Student: The target is UPF0235 protein D4R76_03440, from Methylococcaceae: MIRPLDVLVFNIHVQPRASRDEVSGIHGGRIKIRITAPPVDGKANDHLTQFLASEFKVSKRQVVLISGETGRDKRFRIQDPLVIPMWLSDALRQGFIVASK

The starting nanobody is: EVQLVESGGGLVQAGDSLRLSCTASGRTSSILVTAWFRQAPGKEREFVSVILWFNGATDYADSVRGRFSISADSAKNTVYLQMNSLKPEDTAVYYCAVANGLDLRRLPDPDFYDHWGQGTQVTVSS

This is the structural model for those sequences.
């Protein structure tokens, strides 16, 4: 089986209460993501987990919040991603993403 | 648009080595993956090897594992395929291919790839 990559780890800066969910760029080594969810503990994290699961074509249990549970700066791990979204390309090229087997 | 040019093919004897090159030009900034495929007469295009540009990870078809090695030189936008211990069954046209996205399930699938070179012939005599 051809599978050169099992794990992605990256940092996010989240902006809650946006008009739509979107990746808005990269700043300071963090991927900026706007989400519609309010900045209430748990709701933003659940919304972000769902957004990332959809983008990488994985289940929610494959999206793990590693740090930043109560802040806007968060670190996520994606286990066994099926696809890599196009918006991750620049972050991958700049070395802001930990990508390993 | 991306253009790919393969080079380095030729006629060699069994046991010899060759190194193929695949140089990309044009809009190369979106390339995340480069793969080599090959096609022998009367056969379907088959996966040979893949490299991920961002972390250097590689993988190989079982038929070439241990004999072939893929590498990249980002400064030259070039991917190499070092082919050692060549056998007559390695005879084929070799193609490099790239994709604008990355679907890890489809790396060995020729239909996943968006841009292809014209190919370079490798012929291994017995």
């Amino acid at each position: 089986m051809i599978r050169p990559l099992d794990v992605l780890v990256f940092n996010i800066h989240v902006q809650p209460r946006a008009s739509r969910d979107e990746v808005s760029g990269i700043h300071g080594g963090r991927i900026k993501i706007r989400i519609t969810a309010p900045p209430v503990d748990g709701k933003a994290n659940d919304h972000l987990t769902q957004f990332l699961a959809s983008e990488f074509k994985v289940s929610k249990r494959q999206v793990v919040l590693i740090s930043g549970e109560t802040g806007r700066d968060k670190r996520f791990r994606i286990q066994d991603p099926l696809v890599i979204p196009m918006w991750l390309s620049d972050a991958l090229r700049q070395g802001f993403i930990v990508a390993s087997k | 648009e991306v253009q790919l040019v393969e080079s380095g093919g030729g006629l060699v004897q069994a046991g010899d080595s060759l190194r193929l090159s695949c140089t990309a030009s044009g809009r190369t900034s979106s390339i995340l993956v480069t793969a080599w495929f090959r096609q022998a007469p009367g056969k379907e295009r088959e996966f040979v090897s893949v490299i991920l540009w961002f972390n250097g990870a590689t993988d190989y078809a079982d038929s070439v594992r241990g004999r072939f090695s893929i590498s990249a030189d980002s400064a030259k936008n070039t991917v190499y395929l070092q082919m050692n211990s060549l056998k007559p069954e390695d005879t084929a046209v070799y193609y490099c291919a790239v994709a604008n996205g990355l679907d890890l399930r489809r790396l060995p699938d020729p239909d996943f790839y968006d841009h292809w070179g014209q190919g370079t012939q490798v012929t291994v005599s017995s």

Tutor: Every structure and effect on binding here is a computed prediction, a plausible guess rather than a measurement.

Student: Numbering sequentially along each chain, what do p.Ser30Thr and p.Leu32Gly do in the binder's CDR1?

Tutor: They are expected to reduce affinity sharply. Ser30 only grazes target Arg93, whereas Leu32 rests against target Ser89 and Leu92. The mutant has no reliable pose. Losing leucine's hydrophobic bulk is the likelier cause, though the swaps aren't separated.

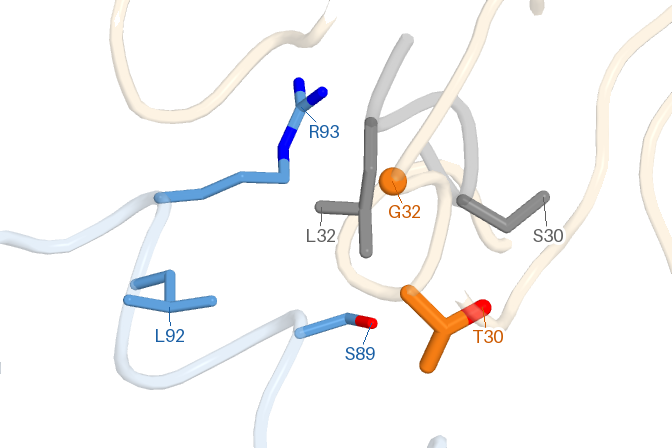
Binder swaps p.Ser30Thr and p.Leu32Gly near target Ser89, Leu92 and Arg93, with old side chains gray, new ones orange and target residues blue. Throughout, dashed lines are the polar contacts of just the one model drawn; a bond that most other predictions lack is treated as absent in the text.

Student: What about p.Ser29Asp with p.Asp59Glu?

Tutor: Predicted affinity hardly moves, so the starting design remains our template. Asp29 keeps the backbone hydrogen bond to target Arg93 but sits near the like-charged target Asp90. In CDR2, Glu59 still touches target Ile2 but loses aspartate's hydrogen bond to the target's Arg3 backbone. New contacts with target Ser89 and Leu82 may compensate.

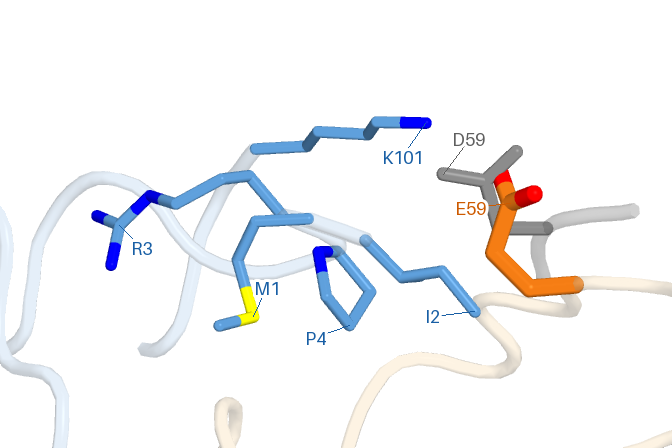
Swap p.Asp59Glu beside target Ile2, Arg3 and Pro4.

Student: And p.Phe54Trp in CDR2?

Tutor: This swap is expected to reduce affinity. Phe54 nestles among target Leu5, Leu92 and Ala99, and the mutant cannot be placed with confidence. The larger indole may not fit that hydrophobic patch.

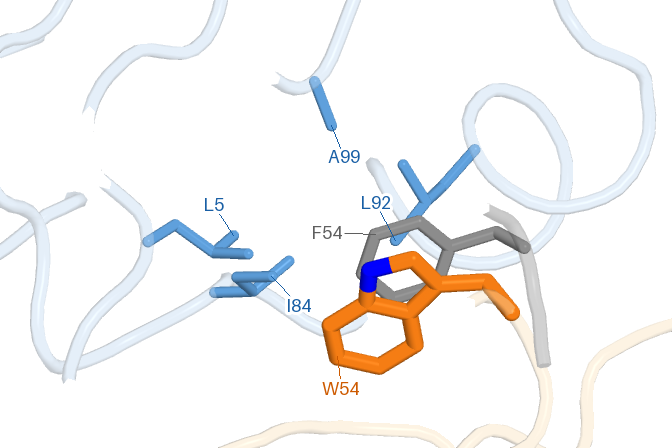
Swap p.Phe54Trp with target Leu5, Ile84, Leu92 and Ala99.

Student: Does the charge reversal p.Asp109Arg in CDR3 matter?

Tutor: Affinity is expected to stay about level, and the template stands. Neither residue holds a steady contact with the target, which probably explains the indifference, although some contacts elsewhere rearrange.

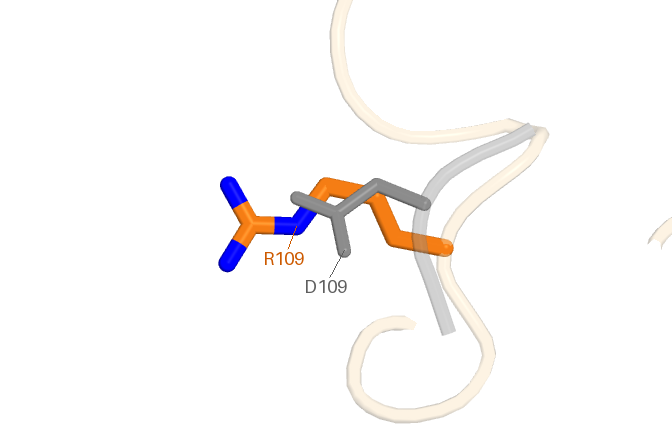
Swap p.Asp109Arg, with no target residue close enough to draw.

Student: How does p.Leu107Ser fare in the same loop?

Tutor: It should reduce affinity greatly, according to the prediction. Leu107 covers target Ile2 and Pro4, and with serine no convincing pose emerges. A small polar group presumably cannot cover those nonpolar side chains.

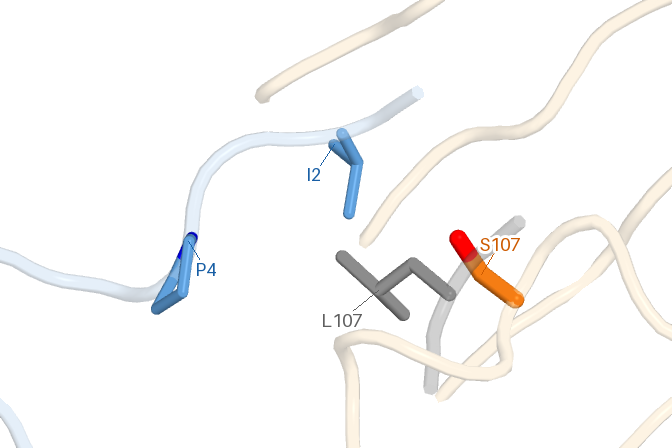
Swap p.Leu107Ser next to target Ile2 and Pro4.

Student: Suppose we combine p.Ile31Glu and p.Asn100Tyr.

Tutor: Expect the pair to reduce affinity. In the template, Ile31 hydrogen-bonds through its backbone to target Arg93, and CDR3's Asn100 brushes target Met86. Glutamate could keep that backbone bond in principle, but the mutant's placement is uncertain, and these contacts don't explain the loss.

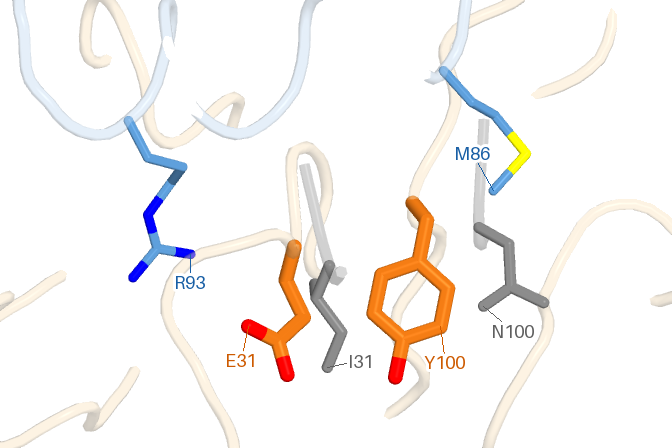
Swaps p.Ile31Glu and p.Asn100Tyr near target Met86 and Arg93.

Student: What happens with p.Phe54Tyr?

Tutor: Tyrosine is expected to reduce affinity, and it leaves the pose unresolved. Its hydroxyl would add length and polarity where Phe54 meets target Leu5, Leu92 and Ala99. Together with tryptophan, it suggests this patch dislikes a larger, more polar aromatic.

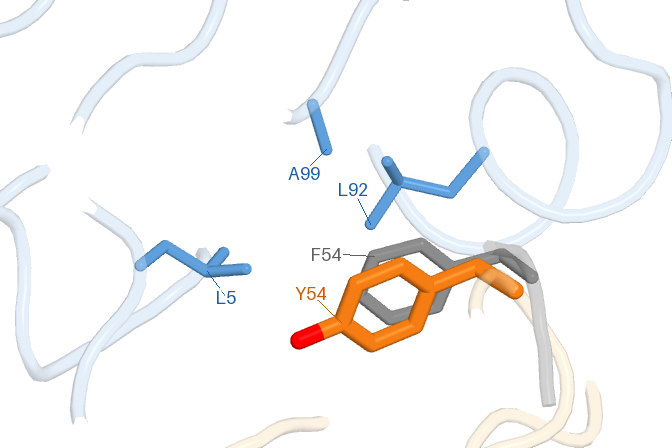
Swap p.Phe54Tyr among target Leu5, Leu92 and Ala99.

Student: And tyrosine elsewhere in CDR2, p.Asp59Tyr?

Tutor: The prediction is reduced affinity. Asp59 lies against target Ile2 and hydrogen-bonds to the target's Arg3 backbone, while the mutant finds no dependable pose. The glutamate mutant gave up that bond without an overall penalty, so the ring's bulk is the more plausible problem.

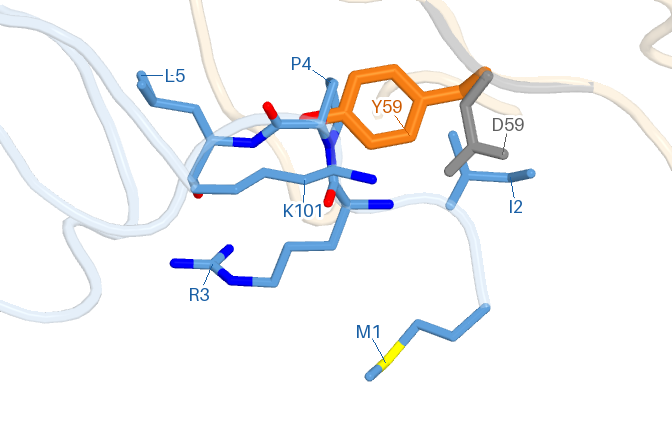
Swap p.Asp59Tyr, laid onto the template's pose, near target Ile2, Arg3 and Pro4.

Student: What comes of p.Ser29Asn with p.Leu104Ala?

Tutor: Together they are expected to enhance affinity greatly, and this mutant becomes the template. Position 29 trades its backbone bond to target Arg93 for a hydrogen bond to target Asp90, while binder Thr28 picks up Arg93. In CDR3, Leu104 touched target Leu5 and Pro81; Ala104 instead meets Pro4 and Leu82, keeping the backbone-to-backbone bond with Leu82. The smaller residue may let the loop settle more snugly, but this mutant alone cannot divide the credit.

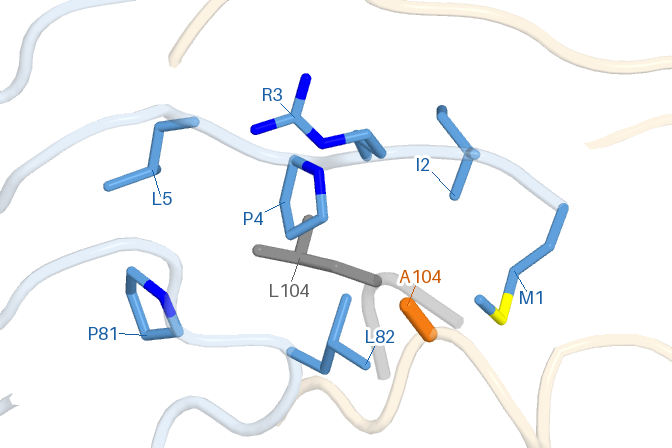
Swap p.Leu104Ala with target Pro4, Leu5, Pro81 and Leu82.

Student: On that template, what about p.Leu32Gln and p.Asn55Asp?

Tutor: A steep reduction in affinity is expected. Leu32 now contacts target Ile84, Ser89 and Leu92, and CDR2's Asn55 hydrogen-bonds to the target's Pro4 backbone. No trustworthy pose remains. Glutamine brings polarity to a largely greasy spot and aspartate lacks asparagine's hydrogen-bond donor, so either could be responsible.

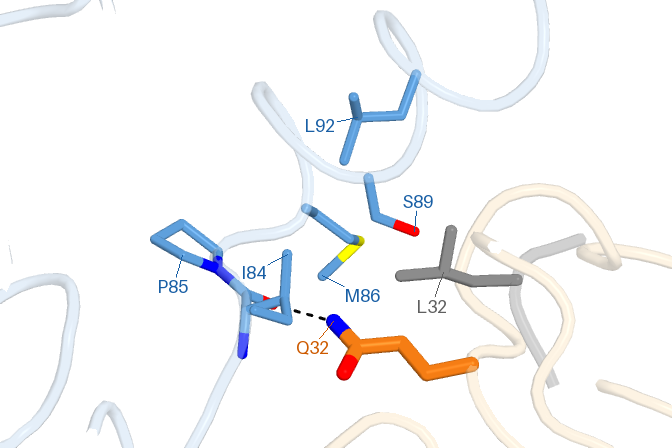
Swap p.Leu32Gln near target Ile84, Ser89 and Leu92.

Student: And p.Asn55Ile with p.Asp103Phe?

Tutor: These are expected to reduce affinity severely. Isoleucine cannot make Asn55's side-chain hydrogen bond, and phenylalanine may crowd the place where CDR3's Asp103 meets target Val83. Without a credible pose, both explanations are guesses.

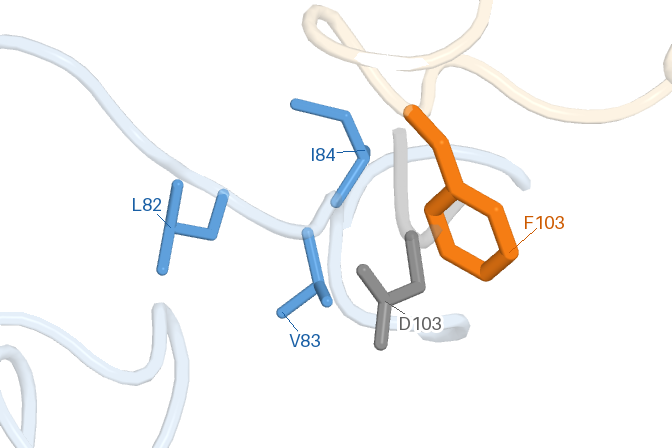
Swap p.Asp103Phe beside target Leu82, Val83 and Ile84.

Student: How about p.Ala57Arg plus p.Ala104Val?

Tutor: The modelled effect is to reduce affinity. In CDR2, Ala57 touched target Ile2; Arg57 hydrogen-bonds to the backbone of target Arg3 and Pro4, but brings its positive charge close to Arg3. Val104 keeps target Leu82 and exchanges Pro4 for Leu5. The pose shifts, and several CDR1 contacts with target Asp90 and Arg93 disappear. Repulsion, extra bulk at 104, or both may outweigh the new bonds.

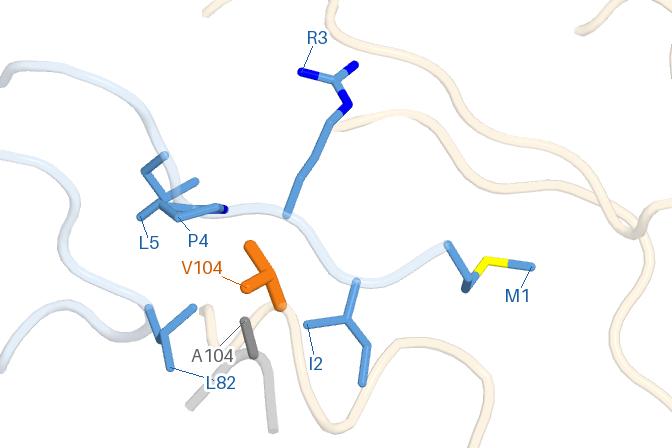
Swap p.Ala104Val near target Pro4, Leu5 and Leu82.

Student: What does p.Ala57Leu do alone?

Tutor: Leucine is expected to enhance affinity, so it joins the template. It keeps alanine's contact with target Ile2 and also reaches target Lys101. The longer, uncharged side chain probably buries more surface.

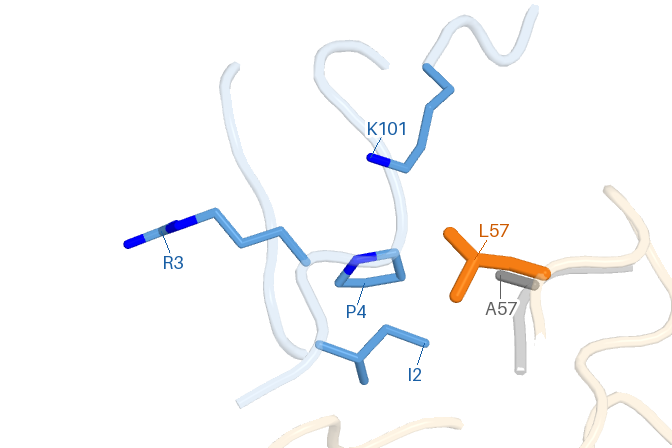
Swap p.Ala57Leu with target Ile2 and Lys101.

Student: And p.Leu32Arg with p.Asp59Ser?

Tutor: That combination is expected to reduce affinity heavily, with the binder's position left in doubt. Arginine would put charge where Leu32 meets target Ile84, Ser89 and Leu92, and serine offers target Ile2 less surface than Asp59 does. Either may contribute.

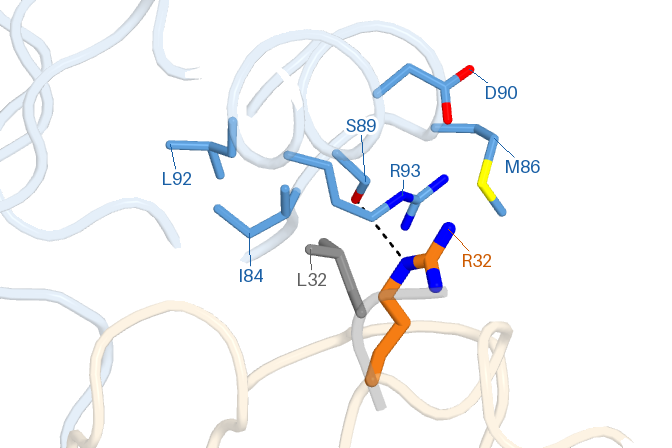
Swap p.Leu32Arg near target Ile84, Leu92 and Arg93.

Student: What if we revert position 29, with p.Asn29Ser?

Tutor: Expected affinity is essentially unchanged, and the template keeps Asn29. Serine merely skims target Asp90 and Arg93, and both Asn29's hydrogen bond and binder Ser30's contact with Asp90 go. Since those seem dispensable, the earlier large gain probably came mainly from Ala104.

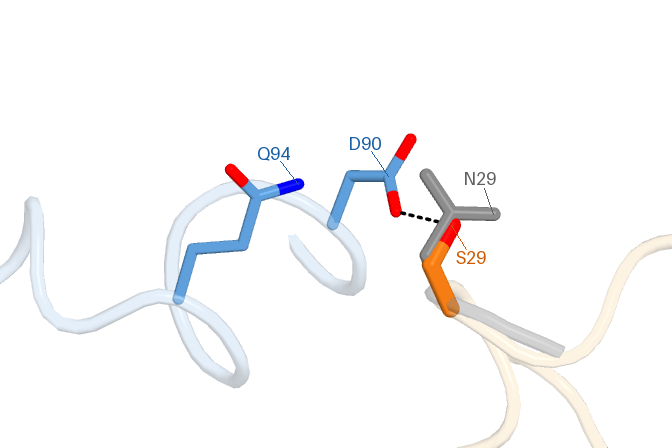
Swap p.Asn29Ser near target Asp90 and Gln94.

Student: What is the outlook for p.Leu32Pro with p.Phe54Leu?

Tutor: They are expected to reduce affinity drastically. Binder Leu32 and Phe54 both lean on target Ile84 and Leu92, and the mutant has no settled pose. Proline may distort CDR1, while leucine may underfill the ring's space.

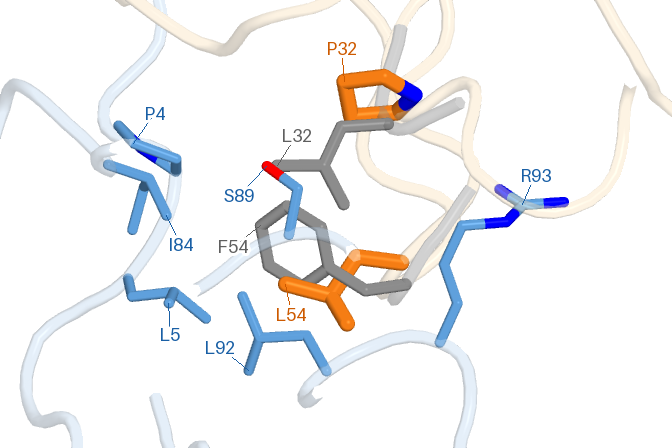
Swaps p.Leu32Pro and p.Phe54Leu around target Leu5, Ile84, Ser89 and Leu92.

Student: And p.Asp59Thr with p.Leu107Tyr?

Tutor: Predicted affinity is much reduced. Both original residues touch target Ile2, but Thr59 moves to target Arg3 and Tyr107 to target Leu5. The binder repositions, losing CDR1 contacts with target Asp90 and Arg93. Abandoning Ile2 may be costly, though neither swap can be singled out.

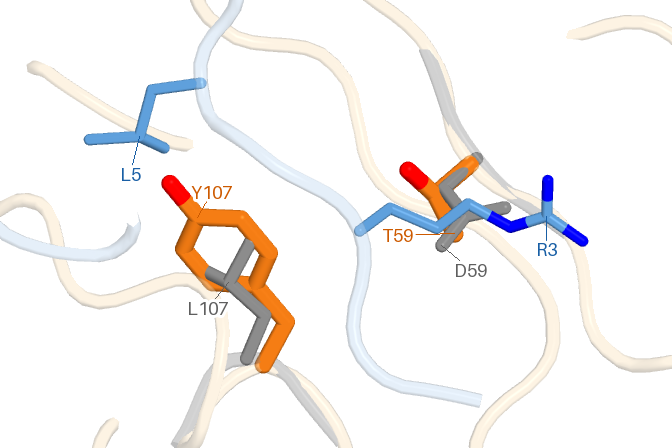
Swaps p.Asp59Thr and p.Leu107Tyr, with the old binder laid onto the new pose, near target Arg3 and Leu5.

Student: What does p.Gly101Ser do in CDR3?

Tutor: It is expected to enhance affinity, and we keep it. Gly101 has only glancing contact with target Ile84, Met86 and Ser89, whereas Ser101 sits against Met86. Serine probably fills a small gap and may also steady the loop.

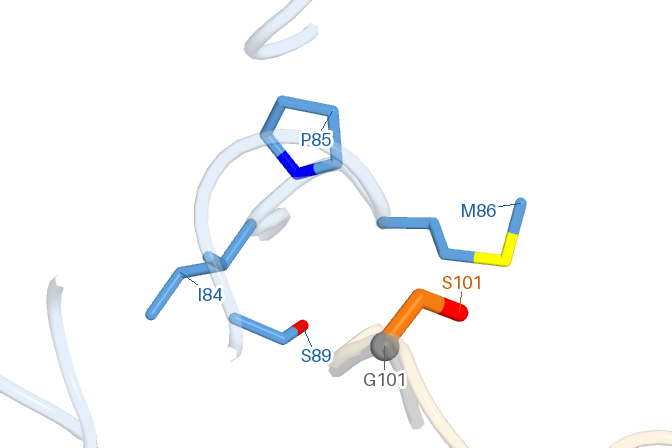
Swap p.Gly101Ser beside target Ile84, Met86 and Ser89.

Student: Which design is best overall?

Tutor: The one carrying p.Ser29Asn, p.Ala57Leu, p.Gly101Ser and p.Leu104Ala, which has a confidently modelled interface and is expected to bind far more tightly than the start: EVQLVESGGGLVQAGDSLRLSCTASGRTNSILVTAWFRQAPGKEREFVSVILWFNGLTDYADSVRGRFSISADSAKNTVYLQMNSLKPEDTAVYYCAVANSLDARRLPDPDFYDHWGQGTQVTVSS

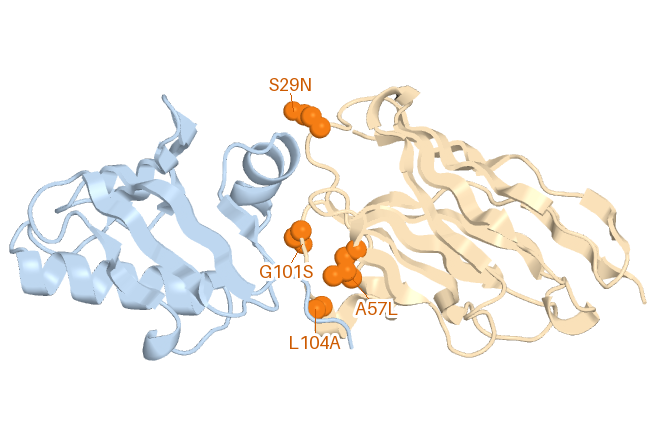
The final complex, with the target pale blue, the binder pale orange and side chains that differ from the start as orange spheres.

Student: So what does this target want from a binder?

Tutor: The predictions favor hydrophobic side chains of fitting size: binder Leu32 and Phe54 on the target patch around Ile84 and Leu92, and Leu57 and Leu107 on target Ile2. They favor small residues in CDR3, with Ser101 against target Met86 and Ala104 against target Pro4 and Leu82, while binder Leu102 and Ala104 pair backbones with target Ile84 and Leu82. Binder Asn55's hydrogen bond to the target's Pro4 backbone looks worth keeping, though it is never tested alone. Binder positions 29 and 109 appear tolerant.

The predictions argue against tryptophan or tyrosine at binder position 54, tyrosine at 59 and serine at 107. Less certainly, because the evidence comes from paired swaps, they discourage replacing binder Leu32, enlarging Ala104 or placing positive charge beside target Arg3.